Side-chain swaps in a minibinder against CheD

The target was the bacterial protein CheD, a probable chemoreceptor glutamine deamidase.

Target sequence: MKKIFVKIGEMKYGETPDILVTMGLGSCVGVAIYDVRKKRGALLHFLLPENTRDDDNPFKYGNPGIRETLKFLVNRGSIKSDLEAKIVGGSVMFAQLLKNPDSAIGKRNIEIARKILEQEGVSITGEDVGGDYGRSMEFNLESGEVRVTSYKAGEKVI

Starting minibinder sequence: QIKKITKKELKEKAREYAKEKGMEDELLPGLLNLIENGDYEKIVEELGNFESEKKGEFIEFEIIDQ

Predicted complex (target, then binder):
Amino acid sequence: MKKIFVKIGEMKYGETPDILVTMGLGSCVGVAIYDVRKKRGALLHFLLPENTRDDDNPFKYGNPGIRETLKFLVNRGSIKSDLEAKIVGGSVMFAQLLKNPDSAIGKRNIEIARKILEQEGVSITGEDVGGDYGRSMEFNLESGEVRVTSYKAGEKVI
Amino acid sequence: QIKKITKKELKEKAREYAKEKGMEDELLPGLLNLIENGDYEKIVEELGNFESEKKGEFIEFEIIDQ
Repeated sequence: MKKIFVKIGEMKYGETPDILVTMGLGSCVGVAIYDVRKKRGALLHFLLPENTRDDDNPFKYGNPGIRETLKFLVNRGSIKSDLEAKIVGGSVMFAQLLKNPDSAIGKRNIEIARKILEQEGVSITGEDVGGDYGRSMEFNLESGEVRVTSYKAGEKVI
Repeated sequence: QIKKITKKELKEKAREYAKEKGMEDELLPGLLNLIENGDYEKIVEELGNFESEKKGEFIEFEIIDQ
């Protein structure tokens, strides 16, 4: 059993019985993609919804980071219909400081994740998103379960 | 992994945060005002979250008097 830590703007691959871990999800979103047949997957931790900065790192962004994560798994032999997604994070920590609540990065990150996964035909089988508190997630490649922890909301398995 | 942080250092972290989120003009003045007024709870939490995301380890900030 190996724990693999995923930082902001990273995507990491794992196989059973690996555990992929990411911490400190505030407005960022963690996307766990699980191949239910091969018992392997990837965890993506993205910061912003769209790449508007001419940035070389696709994984900082929901678009294209999620698509690149799916391409990675398919290139390694996964079949897209075997893939399921779980998403965690996208909190809004400073809503009172925003002129337009719809501009909240956390909300936009949740929206882009749902949009791209739907467009790619990958079902979201678990979510723990929104709120105003930070989360960590552990993605178990043996079971496909995602354990979400936070100091405010406790522990939850999705 | 509690890290002690001064008010000045917290303001520096807030600038980094707002810049990385692409919301410097919209968000930073309010963040600095919260820090200046000693309204630390959410900003210490979120800046600790952001640090944890960057480092890949659990980090909390504890504000100290200057």

All structures and binding effects here were computed, and only experiments could confirm them.

The first variant combined p.Lys42Thr, p.Glu53Ile and p.Phe58Tyr, and honestly, it looked like a step backward in the predictions. In the starting binder, Lys42 formed a salt bridge with the target's Asp132, Glu53 hydrogen-bonded to its Ile8 and His45, and Phe58 rested against its Met23. The variant could not be placed reliably on CheD, so no single swap could be blamed. The starting design remained the template, the sequence on which further swaps were made.

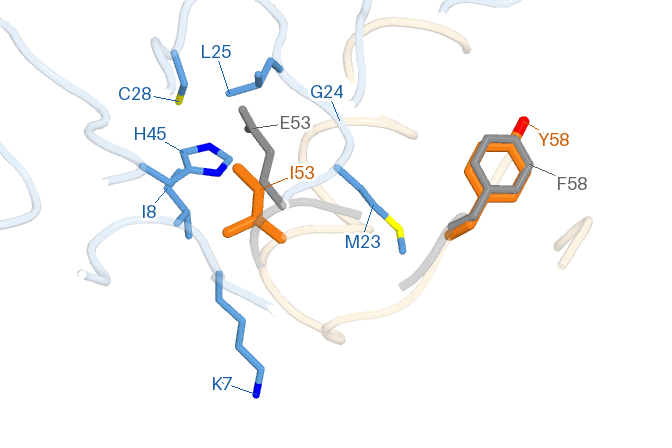
The p.Glu53Ile and p.Phe58Tyr swaps laid onto the earlier pose near target Ile8, Met23 and His45, with old side chains gray, new ones orange and target residues blue. The close-ups each come from a single predicted structure, whose polar contacts are dashed; the description keeps to bonds found in a majority of the models.

After p.Glu53Ser alone, the binder was predicted to bind more tightly. Serine, in the binder's third helix, kept the backbone-to-backbone hydrogen bond with target Ile8 and stayed against Ile8 and Gly24, but no longer reached Cys28 or His45. Perhaps burying a charged glutamate there had cost more than its contacts repaid. This variant became the template.

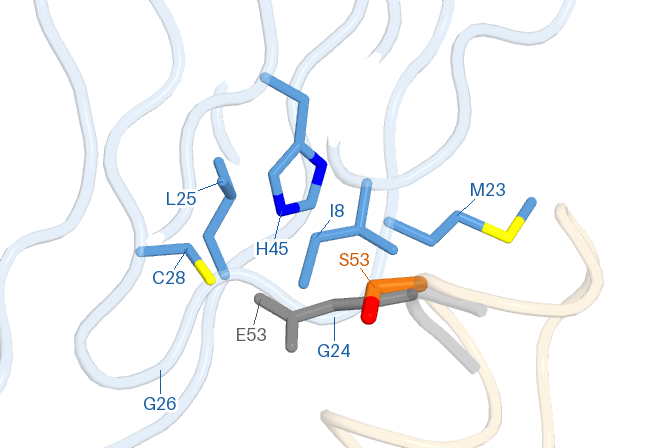
The p.Glu53Ser swap beside target Ile8, Gly24, Cys28 and His45.

Computationally, the binder carrying p.Asn49Ala bound unfavorably compared with the template. Alanine still touched target Gly24, as asparagine had. Elsewhere, however, binder Ser53 lost Gly24, Leu34 lost target Phe94, and Glu26 lost its hydrogen bond to target Ser103, suggesting a subtle shift in how the binder sat.

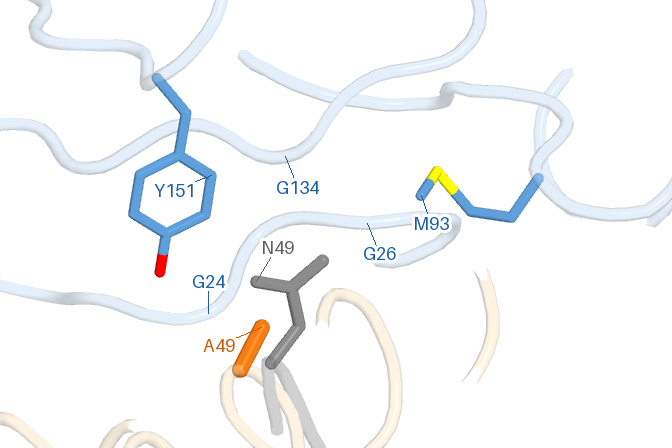
The p.Asn49Ala swap near target Gly24 and Gly26.

Honestly, the mutant with p.Glu26Asp, p.Ile43Ala and p.Asn49Ala looked like a predicted setback. The shorter Asp26 hydrogen-bonded to the target's Lys99 backbone instead of Ser103, while Ala49 stayed against Gly24. Ala43 only grazed target Phe94, which isoleucine had covered, and binder Leu31 and Leu34 lost contact with target Leu97 and Phe94, respectively. Thinner hydrophobic coverage may have hurt, although the alanine at 49 had already been unfavorable alone.

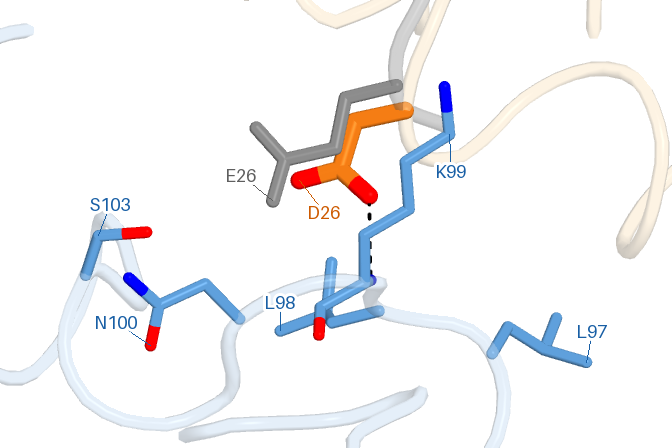
The p.Glu26Asp swap near target Leu98, Lys99 and Ser103.

After p.Tyr17Arg, p.Glu20Ile and p.Ser53His, the binder was expected to bind far more loosely. In the template, Tyr17 lay against target Phe94, Glu20 made a backbone hydrogen bond with target Arg53, and Ser53 nestled beside Ile8 and Gly24. No dependable binding arrangement emerged for the variant. A charge beside Phe94 or a bulky ring at 53 could each have contributed.

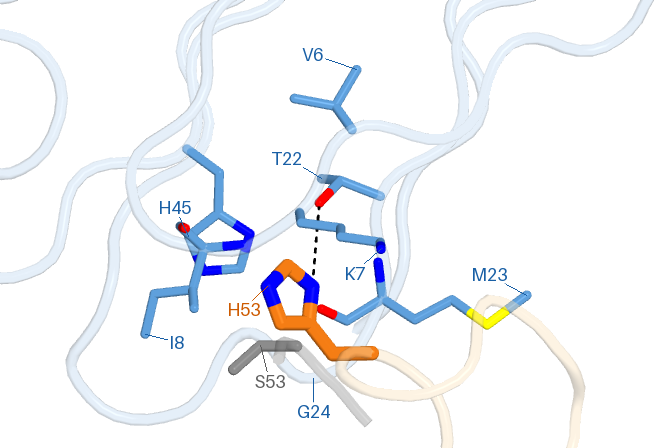
The p.Ser53His swap near target Ile8, Gly24 and His45.

Computationally, the binder carrying p.Lys21Phe, p.Leu34Met and p.Ser53Gln compared unfavorably with the template. Phe21 gave up lysine's hydrogen bond to target Ser27 but lay against Ser27, Cys28, Leu47 and Ile105. Met34 reached target Leu97 as well as Phe94, and Gln53 touched His45 and hydrogen-bonded to the Gly24 backbone. Despite some losses elsewhere, these richer contacts left the decline without a clear explanation.

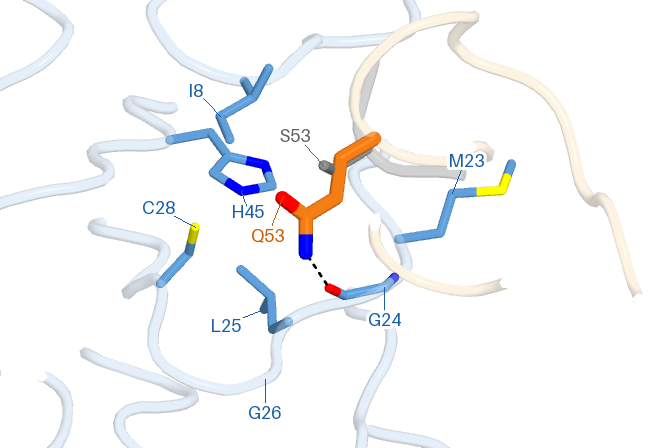
The p.Ser53Gln swap beside target Ile8, Gly24 and His45.

Honestly, the p.Met23Trp mutant looked like a step down in predicted binding. Methionine, in the binder's second helix, had touched target Ile105, and tryptophan added Leu98. Nearby, binder Glu26 lost its hydrogen bond to target Ser103. The large ring may have been awkward to accommodate, though contacts were also gained elsewhere.

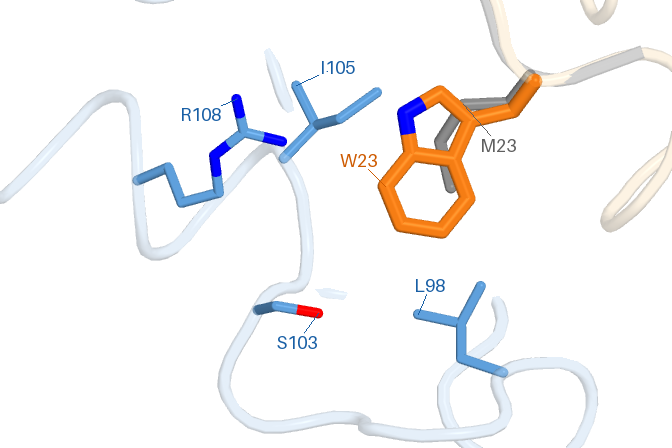
The p.Met23Trp swap near target Leu98, Ser103 and Ile105.

After p.Gly56Ala, the binder was predicted to bind much as before. Glycine, in the loop following the third helix, had only brushed the target's Phe5, Lys7 and Met23. The added methyl group settled against Phe5 and Lys7, while binder Leu34 lost target Phe94. Alanine was tolerated, but the template stayed unchanged.

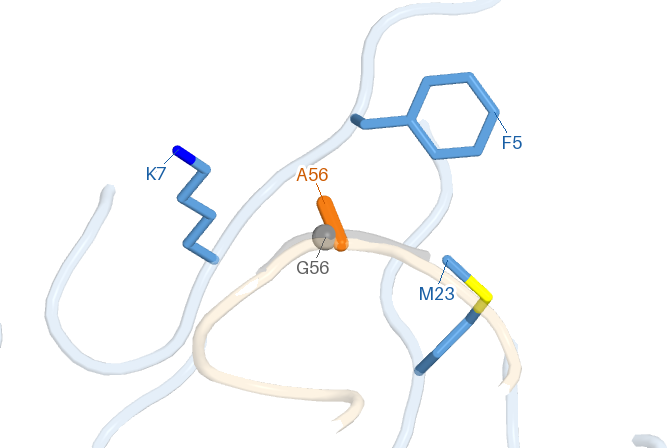
The p.Gly56Ala swap near target Phe5, Lys7 and Met23.

Computationally, the binder carrying p.Glu45Asp bound less favorably than the template. Glutamate had leaned on target Met93 and hydrogen-bonded to the Gly134 backbone. Aspartate, one carbon shorter, only skimmed that surface, and binder Lys42 also lost its hydrogen bond to the target's Asp132 backbone. Position 45 apparently needed reach.

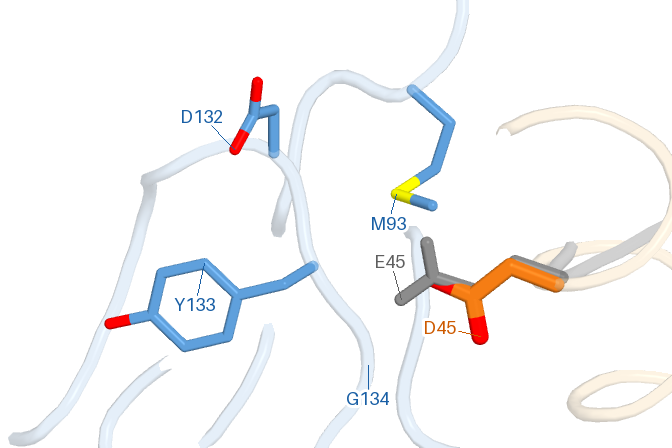
The p.Glu45Asp swap near target Met93, Asp132 and Gly134.

Honestly, the p.Asn49Arg mutant looked like a loss in the predictions. Arginine kept the contact with target Gly24 and extended to Gly134, but binder Lys42 lost both its salt bridge and its hydrogen bond with target Asp132. The long, positive side chain may have disturbed that neighborhood without finding a polar partner of its own.

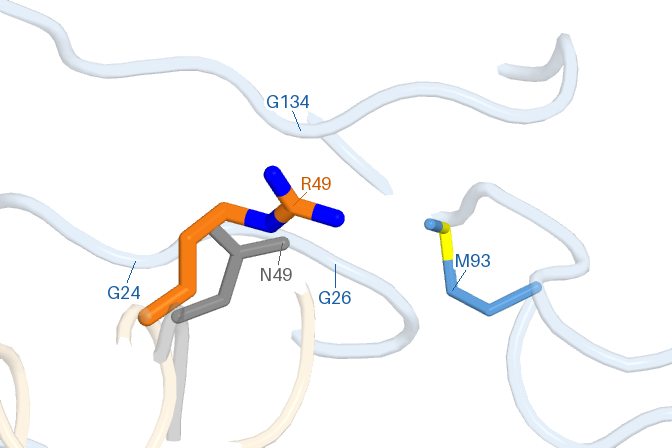
The p.Asn49Arg swap near target Gly24 and Gly134.

After p.Leu27Tyr, p.Ile43Arg and p.Glu46Asn, the binder was expected to hold on much more weakly. The original residues had covered a hydrophobic patch on the target, with Leu27 on Leu97, Ile43 on Phe94, and Glu46 on Met93 and Phe94. The variant's placement was too uncertain to read. Adding bulk and charge over that patch was a plausible cause, but no swap was tested separately.

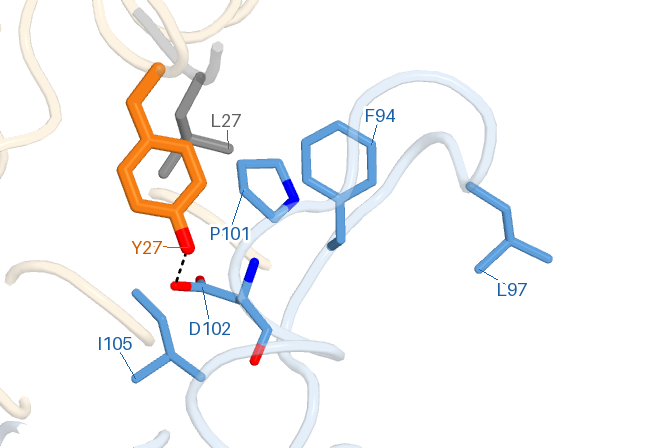
The p.Leu27Tyr swap near target Phe94, Leu97 and Ile105.

Computationally, the binder carrying p.Lys21Phe, p.Glu45Arg and p.Gly56Ala bound far more favorably than the template. Phe21, in the first helix, again spread across target Ser27, Cys28, Leu47 and Ile105, a largely nonpolar pocket that plausibly suited a ring better than lysine. Arg45 left target Met93 and Gly134 to lie against Tyr151 and hydrogen-bond with it, while Ala56 touched Lys7. Binder Asn49 also gained a hydrogen bond to the target's Gly24 backbone.

Credit could not be assigned to one swap: Ala56 had been neutral alone, Phe21 had appeared in an unfavorable combination, and Arg45 was never isolated. All three were carried forward as the new template.

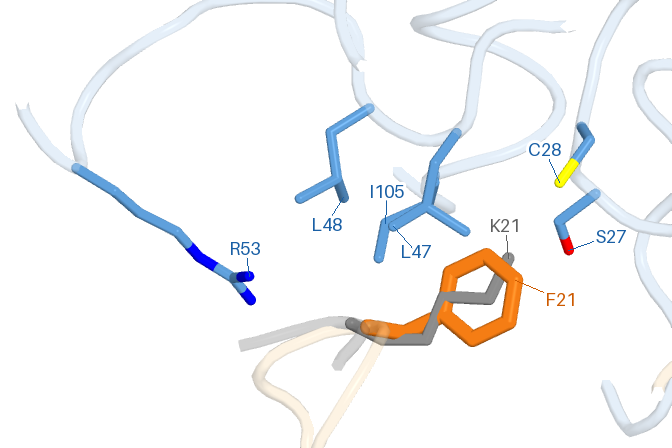
The p.Lys21Phe swap among target Ser27, Cys28, Leu47 and Ile105.

Honestly, the mutant with p.Phe21Tyr, p.Leu31His and p.Ser52Gly looked like a large step backward in predicted binding. The binder sat differently on CheD, with Tyr21 out of the pocket and hydrogen-bonded to the target's Gly24 backbone. His31 lost leucine's hold on target Phe94 and Leu97, and Gly52 lost serine's faint contact with target Met23. Added polarity at two hydrophobic sites, or a helix loosened by glycine, could have driven the move.

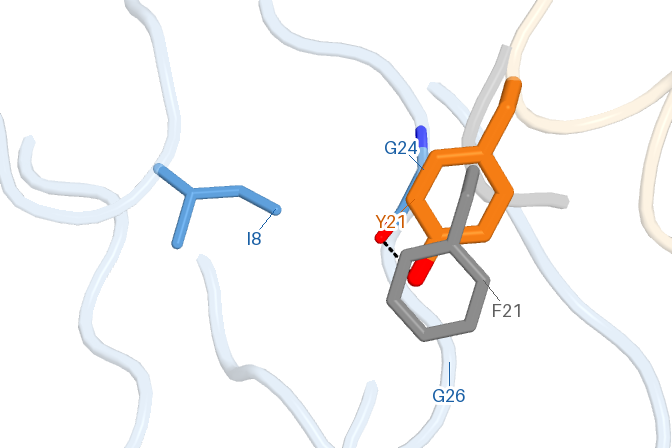
The p.Phe21Tyr swap near target Ile8, Gly24 and Gly26, with the old binder laid onto the new pose.

After p.Gly22Glu, p.Asn49Ala and p.Phe50Tyr, the binder was predicted to bind more loosely. Where glycine had hardly met the target, Glu22 formed salt bridges with its Arg53 and Lys60 and a hydrogen bond with Tyr61, but also approached the like-charged Asp55. Ala49 lost the hydrogen bond to target Gly24, and Tyr50 kept the contact with Ile8. Binder Tyr17, Glu20 and Phe21 each lost an interaction, so the new bridges may have come at the expense of the first helix's fit.

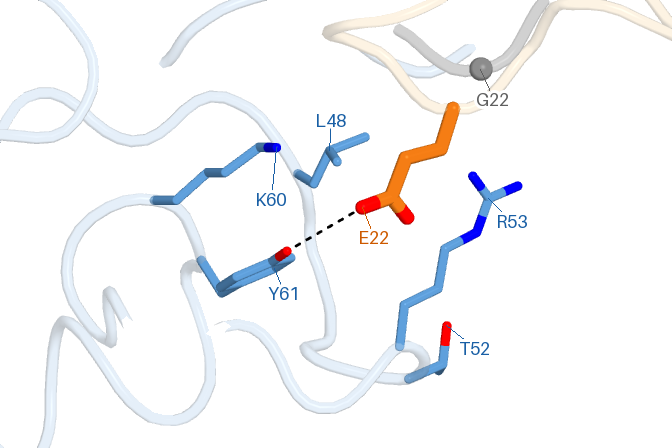
The p.Gly22Glu swap near target Arg53, Lys60 and Tyr61.

Computationally, the binder carrying only p.Asn49Ala bound comparably to the template. Alanine gave up the hydrogen bond to target Gly24 and scarcely touched it, and binder Arg45 lost its hydrogen bond to target Tyr151. Neither bond therefore seemed essential. The same swap had hurt the earlier template, so its effect apparently depended on the surrounding sequence. Asn49 was retained.

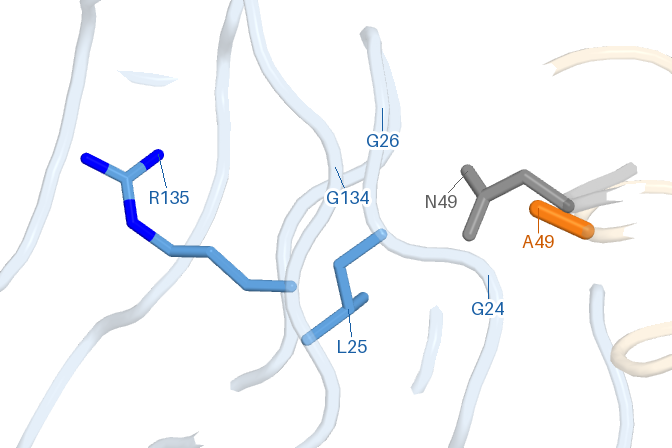
The p.Asn49Ala swap near target Gly24 and Gly134.

Honestly, the p.Ile43Val mutant looked like a wash in the predictions. Valine still rested against target Phe94, although binder Leu34 lost its contact with that ring. A slightly smaller branched hydrophobic residue seemed sufficient, and the template kept isoleucine.

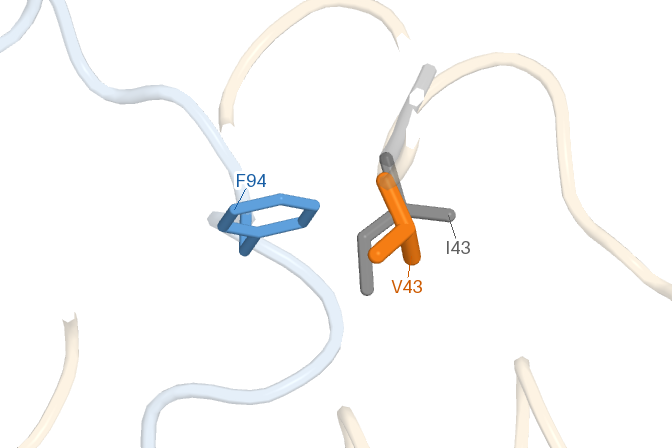
The p.Ile43Val swap beside target Phe94.

The best design overall carried p.Lys21Phe, p.Glu45Arg, p.Glu53Ser and p.Gly56Ala. It was predicted to bind far better than the starting design, with a confidently modelled interface.

Final sequence: QIKKITKKELKEKAREYAKEFGMEDELLPGLLNLIENGDYEKIVRELGNFESSKKAEFIEFEIIDQ

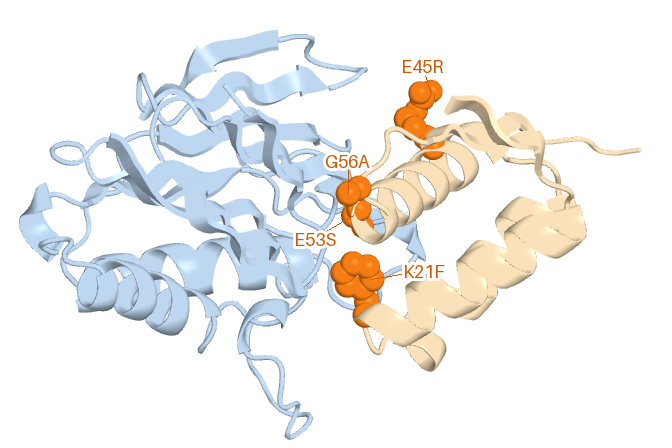
The final complex, with the target pale blue, the binder pale orange and side chains that differ from the start shown as orange spheres.

The predictions favored a binder that covered CheD's Phe94 and Leu97 with hydrophobic side chains. Binder Tyr17, Leu27, Leu31, Leu34 and Ile43 supplied that cover, with valine acceptable at 43 and Glu46 lying across target Met93 and Phe94. Next door, the best design filled the pocket at target Cys28, Leu47 and Ile105 with Phe21, and methionine was preferred to tryptophan at binder position 23.

Along the third helix, the predictions favored a small serine at 53 that preserved the backbone hydrogen bond to target Ile8, flanked by Phe50 and Lys54. Position 45 did best with a long side chain, arginine reaching target Tyr151 in the final combination. Asparagine was the safest choice at 49, and either glycine or alanine suited 56.

The predictions argued against aspartate at 45 and arginine at 49 and, less firmly because the swaps came in groups, against larger residues at 53 or more polar ones over the Phe94 patch. Extra contacts and salt bridges did not by themselves make for better predicted binding.